# Shaping a nanobody against a SipL SPOCS domain-containing protein

Target, a SipL SPOCS domain-containing protein: MSNPIMLSNTIRMSDNKIKAKDLVLTGKVFFESEDFVLRGVKINFRYDGGKKTDIIDSISYSCVDPLTFNSVTFKVNTTKPVIEQDTIDKATEAIHLNIPIDEAIIKIYKLEFGMVFLSITVPFVKLSEN

Starting nanobody: QVQLVESGGGLVRPGGSLRLSCAASGSTFSSLTMGWYRQAPGKQRELVARIAPRGSTNYADSVKGRFTISRDNAKNAVYLQMNSLKPEDTAVYYCNAIDLGPYIADYWGQGTQVTVSS

Computed backbone of the complex, before any changes:
Amino acid sequence: MSNPIMLSNTIRMSDNKIKAKDLVLTGKVFFESEDFVLRGVKINFRYDGGKKTDIIDSISYSCVDPLTFNSVTFKVNTTKPVIEQDTIDKATEAIHLNIPIDEAIIKIYKLEFGMVFLSITVPFVKLSEN
Amino acid sequence: QVQLVESGGGLVRPGGSLRLSCAASGSTFSSLTMGWYRQAPGKQRELVARIAPRGSTNYADSVKGRFTISRDNAKNAVYLQMNSLKPEDTAVYYCNAIDLGPYIADYWGQGTQVTVSS
Repeated sequence: MSNPIMLSNTIRMSDNKIKAKDLVLTGKVFFESEDFVLRGVKINFRYDGGKKTDIIDSISYSCVDPLTFNSVTFKVNTTKPVIEQDTIDKATEAIHLNIPIDEAIIKIYKLEFGMVFLSITVPFVKLSEN
Repeated sequence: QVQLVESGGGLVRPGGSLRLSCAASGSTFSSLTMGWYRQAPGKQRELVARIAPRGSTNYADSVKGRFTISRDNAKNAVYLQMNSLKPEDTAVYYCNAIDLGPYIADYWGQGTQVTVSS
């Protein structure tokens, strides 16, 4: 995981040189896969004034890319997960999630020295048939 | 348990072609990530190509455009078509399978020798 994403020369580890907001990135730039192994699901709640509310903001799907074995998380701005974590925990075979990667919106989430972390939002996800 | 058996290796002149096959036995082939790795004498084993359960592929830079990985889920087989072979492609080629289910498992074949000699 030392170099999760390689970006153009316009992104630098210096506060005064970062232009990531000007980039429009698609999922095909970063992924050869469109079907991912699902590991987990998390409900994201909205915070107001630093306090957690009961309002569901989005659903995050923690996945593994079956080509690279890298972990990747996809966020969907919906209020109901397509599968519950309990079902994932009870599975005896890999659960696959189809991701409309061509419709992914990729934004800089976090910068660390030498690394760029991405937030990946997709309009929906679908359980793949076995 | 998955067992992997490679075949198709041999001696070929530079510029030639070979097709490697890997027969898998055991359950769940269609859910496995399949790959080919190679190891030359005195070197570490390196990735050549992978193919995901749903058919997506990736390749080492040194083989892109020359090698093609494919799979046939009905025959429980994975293949490596190797074209425009070079002496530096000389190695033992290994078939690999990875099950990314709840219990991650990693399987290897015994290898097949590919020799490209001028």

The site centres on a hydrophobic target patch of V37, P66, L67 and F69, bordered by charged residues including D35, R39 and E93. Numbering runs sequentially along each chain, without an antibody scheme. All structures and binding outcomes here are computed, and none is measured in an assay.

Each step makes replacements in the reference, the best nanobody so far.

## 1. N58S/L100R

Q: What does N58S/L100R do to the starting design?

A: Predicted affinity falls sharply, so the start remains the reference. Binder N58 originally rests on target L67, and L100 in CDR3 lies against target V37, P66 and F69. The variant cannot be placed reliably, but a charge plausibly suits that greasy patch poorly.

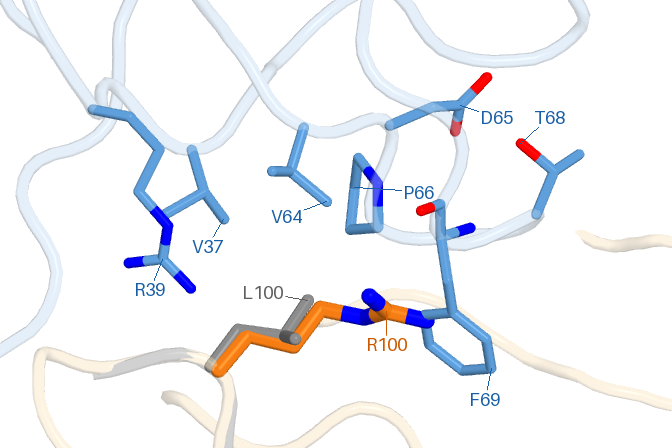
L100R overlaid on the starting pose near target V37, P66 and F69, with the old side chain gray, the new orange and target residues blue. Here and below, any dashes link polar atoms that lie close in one sampled model; only those that persist from model to model count as bonds in the text.

## 2. S31N/N58L

Q: How does S31N/N58L fare?

A: It is a predicted gain and becomes the reference. In CDR1, S31 has no steady partner, whereas N31 hydrogen-bonds to target E93. In CDR2, L58 keeps the contact with target L67 using a more hydrophobic side chain. Either replacement could contribute.

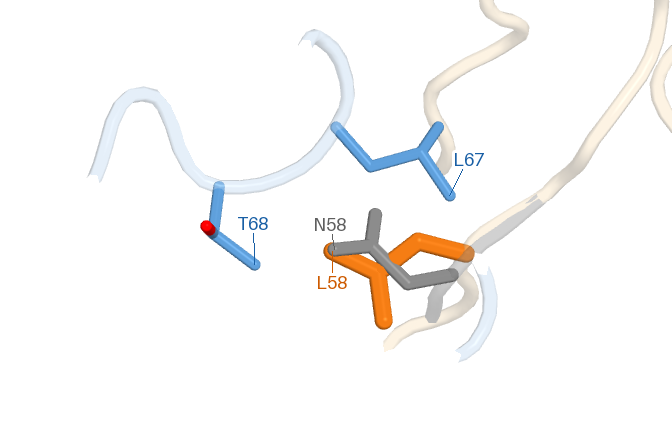
N58L beside target L67 and T68.

## 3. N31S/L100F

Q: What follows from N31S/L100F?

A: It ranks lower and is dropped. Restoring serine removes the hydrogen bond to target E93. F100 keeps leucine's contacts and also reaches target V64, but binder T33 loses its hold on target P66 and F69, perhaps because the ring shifts the fit.

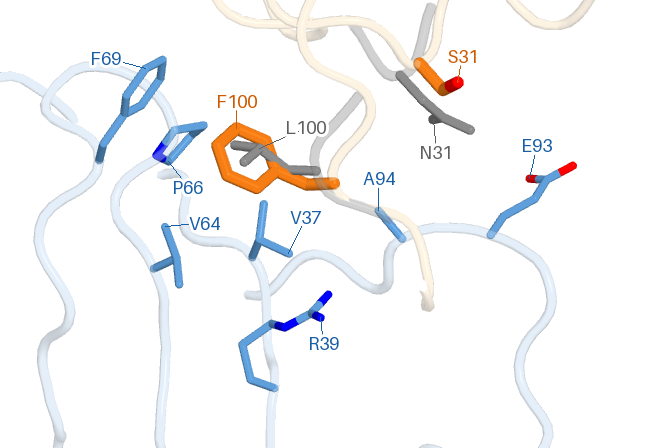
L100F and N31S with target V37, V64, P66, F69 and E93.

## 4. G101L/I104L

Q: What about G101L/I104L, both in CDR3?

A: Predicted affinity rises, and both are carried forward. L101 lies against target T92 and E93, giving up glycine's backbone hydrogen bond to target R39. Where I104 only grazes R39, L104 meets target F69. Nearby contacts rearrange, with binder P102 leaving T92 and E93. The added nonpolar packing may explain the gain.

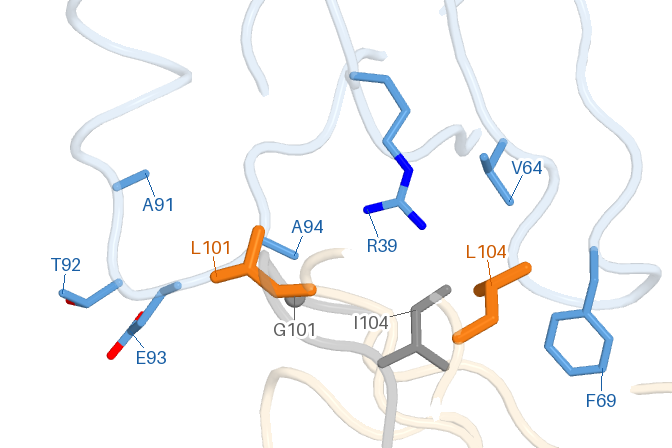
G101L and I104L among target R39, F69, T92 and E93.

## 5. R54K/A105K

Q: Where does R54K/A105K rank?

A: It is predicted to be neutral, and the reference stands. In CDR2, K54 preserves arginine's positive charge and its contacts with target D35, H96 and E129. Position 105 has no lasting contact either way. Binder T28 and N31 lose contacts around target E93 at little apparent cost.

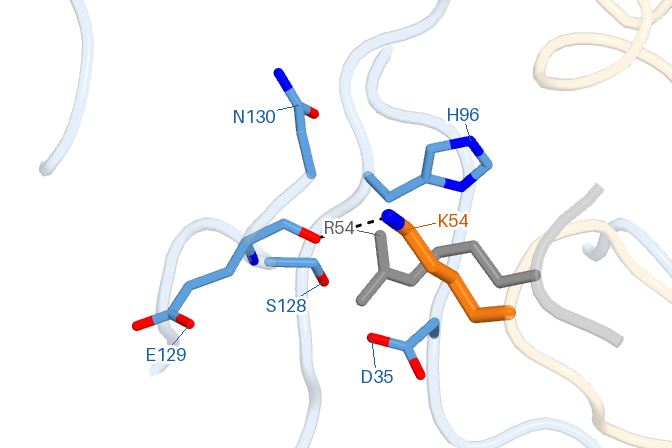
R54K near target D35, H96 and E129.

## 6. I51H/P53D

Q: What is the effect of I51H/P53D in CDR2?

A: This is a poorer predicted binder and is not kept. H51 loses a faint contact with target L67, while D53 trades proline's packing against target H96 for a hydrogen bond. Despite some new contacts, binder R54 leaves target D35 and binder L100 leaves target V37. Losing proline's rigidity may play a part.

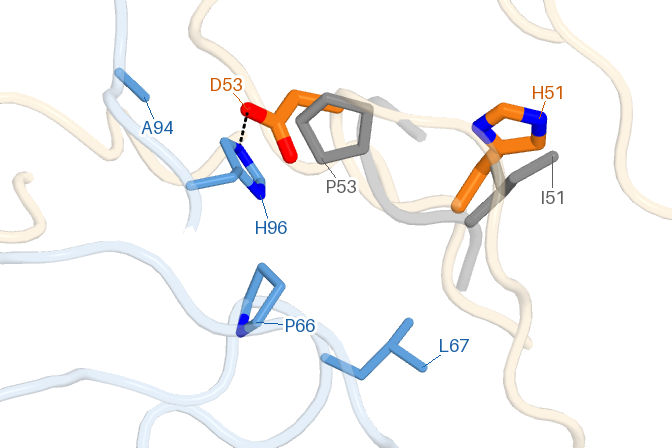
P53D and I51H with target P66, L67 and H96.

## 7. S56G/P102K

Q: How does S56G/P102K compare?

A: Predicted affinity is about level, leaving the reference in place. Binder position 56 only skims the target before and after. K102 lacks proline's backbone hydrogen bond to target R39 and finds no stable substitute, which suggests that bond is dispensable here.

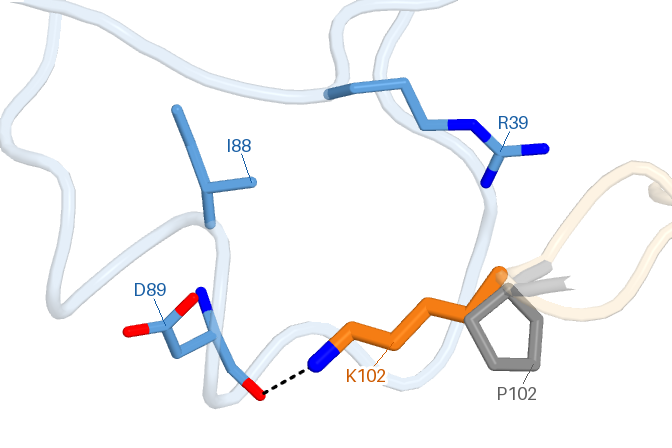
P102K near target R39, I88 and D89.

## 8. A52F/L100R

Q: What happens with A52F/L100R?

A: A large predicted loss rules it out. In the reference, the small A52 of CDR2 nestles against target P66 and L67. Phenylalanine may crowd them, while R100 again brings charge to the hydrophobic patch. Without a dependable model of the complex, both are inferences.

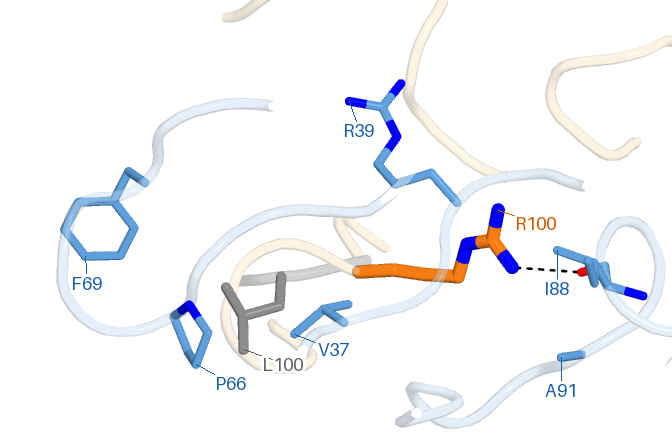
L100R with target V37, R39, P66 and F69.

## 9. R54N/L104P

Q: And R54N/L104P?

A: It ranks far lower and is discarded. No trustworthy binding arrangement emerges. N54 removes the positive charge beside target D35, and P104 may bend CDR3 while sacrificing leucine's contact with target F69.

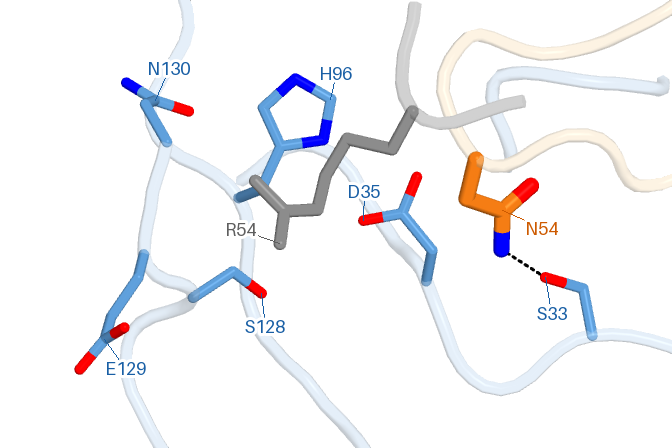
R54N beside target D35, H96 and E129.

## 10. L58F/L100E

Q: What does L58F/L100E bring?

A: It is predicted to be strongly deleterious, so the reference holds. Binder L58 only brushes target L67, whereas L100 covers the hydrophobic patch. The variant's placement is uncertain, but burying glutamate there would probably be costly, as with arginine.

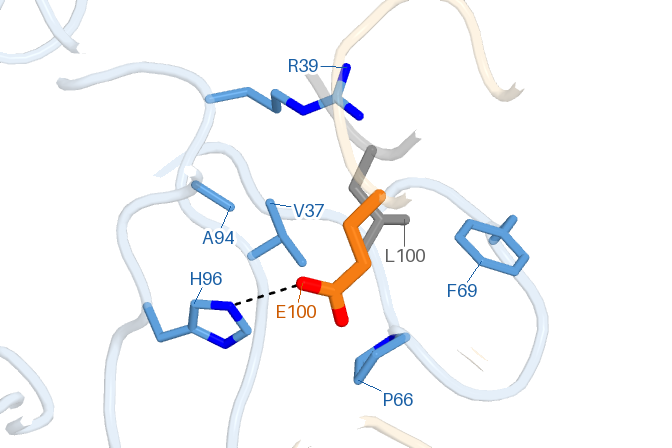
L100E near target V37, R39, P66 and F69.

## 11. A52P/L100F

Q: How does the design respond to A52P/L100F?

A: Predicted affinity falls steeply, and neither replacement is kept. P52 still touches target P66 and L67, and F100 again adds target V64. Binder N31 swaps hydrogen bonds to the target backbone at T92 and A94 for one to E93. These contacts do not explain so large a drop.

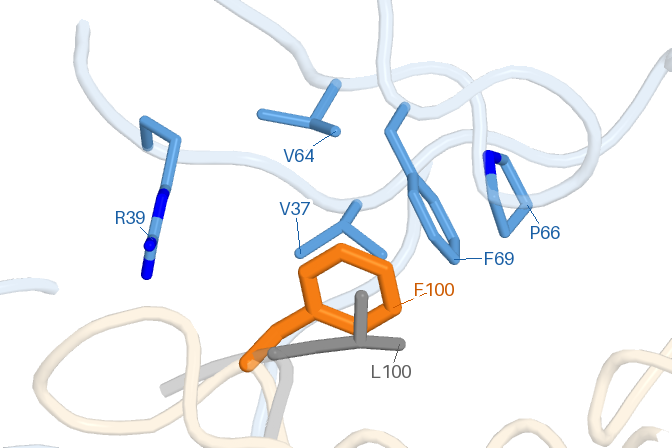
L100F among target V37, V64, P66 and F69.

## 12. A52L/L104Q

Q: What comes of A52L/L104Q?

A: It is a much poorer predicted binder and is set aside. Its position on the target is unresolved. Leucine may be too bulky for alanine's place by target P66 and L67, and glutamine offers target F69 a polar partner in place of a hydrophobic one.

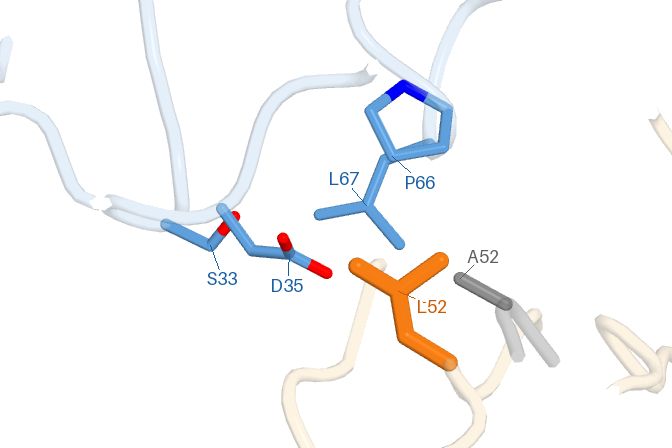
A52L beside target D35, P66 and L67.

## 13. L58I/L101V

Q: Where does L58I/L101V land?

A: It ranks about the same, and the reference is unchanged. I58 sits against target L67, while V101 moves from target T92 and E93 to A94. Both positions seem to tolerate a similar aliphatic side chain.

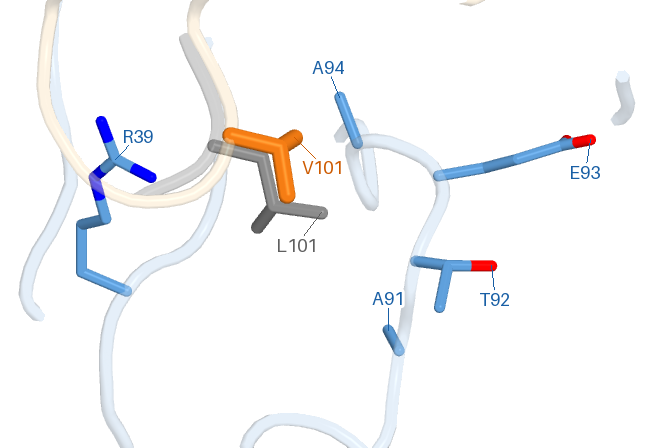
L101V with target T92, E93 and A94.

## 14. I98V/P102R

Q: What does I98V/P102R do in CDR3?

A: It is predicted to be beneficial and becomes the reference. The smaller V98 still meets target F69. R102 keeps the backbone hydrogen bond to target R39 and adds bonds to the target backbone at D89 and A91, while binder L101 also bonds to R39. Arginine's branched tip may provide what lysine did not in step 7, though V98 could share the credit.

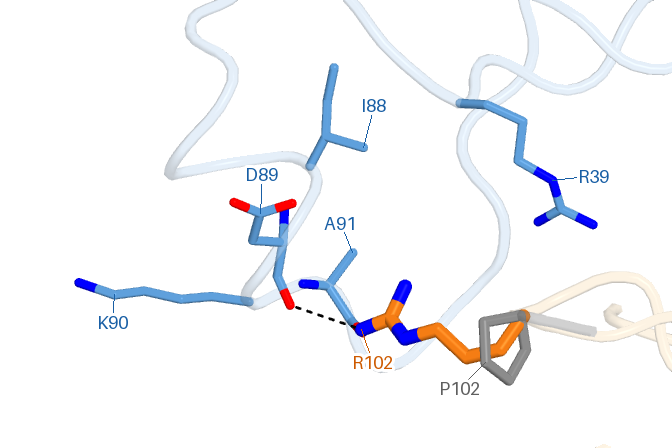
P102R near target R39, D89 and A91.

## 15. T33V/P53L

Q: How does T33V/P53L turn out?

A: The predicted loss is large, and the reference stays. In CDR1, V33 keeps touching target F69 but loses threonine's hydrogen bond to the backbone of target P66. L53 still meets target H96, yet binder L101 and R102 both lose their bonds to target R39. The missing hydroxyl, a looser CDR2 or both may be responsible.

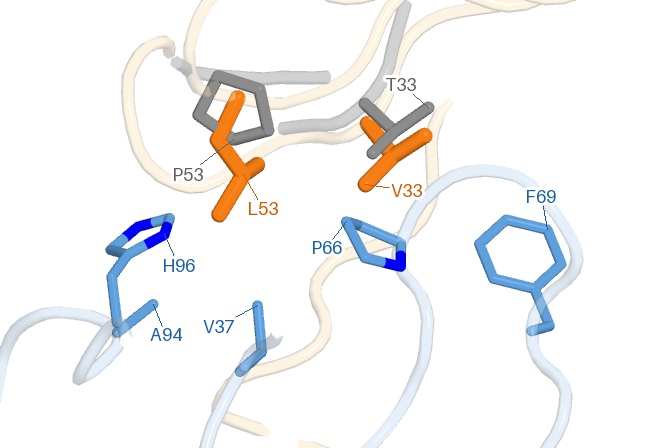
T33V and P53L with target P66, F69 and H96.

## What this target wants

The best design comes from step 14. It carries S31N/N58L/I98V/G101L/P102R/I104L, ranks far above the start and has a confidently predicted interface.

Final nanobody: QVQLVESGGGLVRPGGSLRLSCAASGSTFSNLTMGWYRQAPGKQRELVARIAPRGSTLYADSVKGRFTISRDNAKNAVYLQMNSLKPEDTAVYYCNAVDLLRYLADYWGQGTQVTVSS

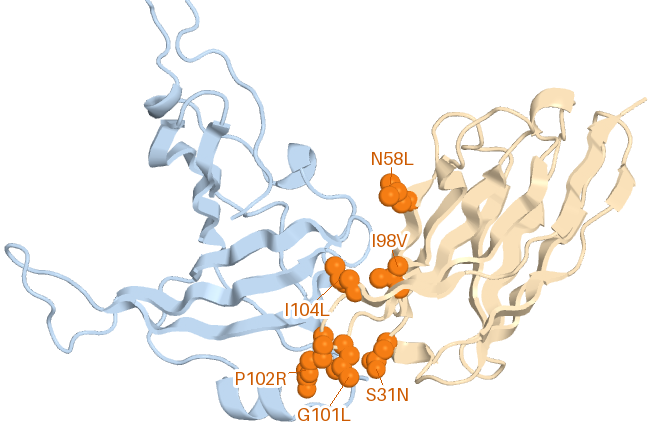
The final complex, with the target pale blue, the binder pale orange and side chains that differ from the start as orange spheres.

The predictions favor aliphatic cover for the target's hydrophobic patch: binder L100 over V37, P66 and F69, binder V98 and L104 against F69, and a small A52 beside P66 and L67. Leucine or isoleucine at binder position 58 joins binder R50 on target L67.

Around this core, they favor hydrogen-bonding side chains at binder N31, T33 and R102, proline at 53, arginine or lysine at 54 near target D35, and leucine or valine at 101.

They disfavor designs with charge or an aromatic ring at 100, larger residues at 52, proline or glutamine at 104, or loss of T33, P53 or the charge at 54. Because replacements come in pairs, each single-position preference remains an inference.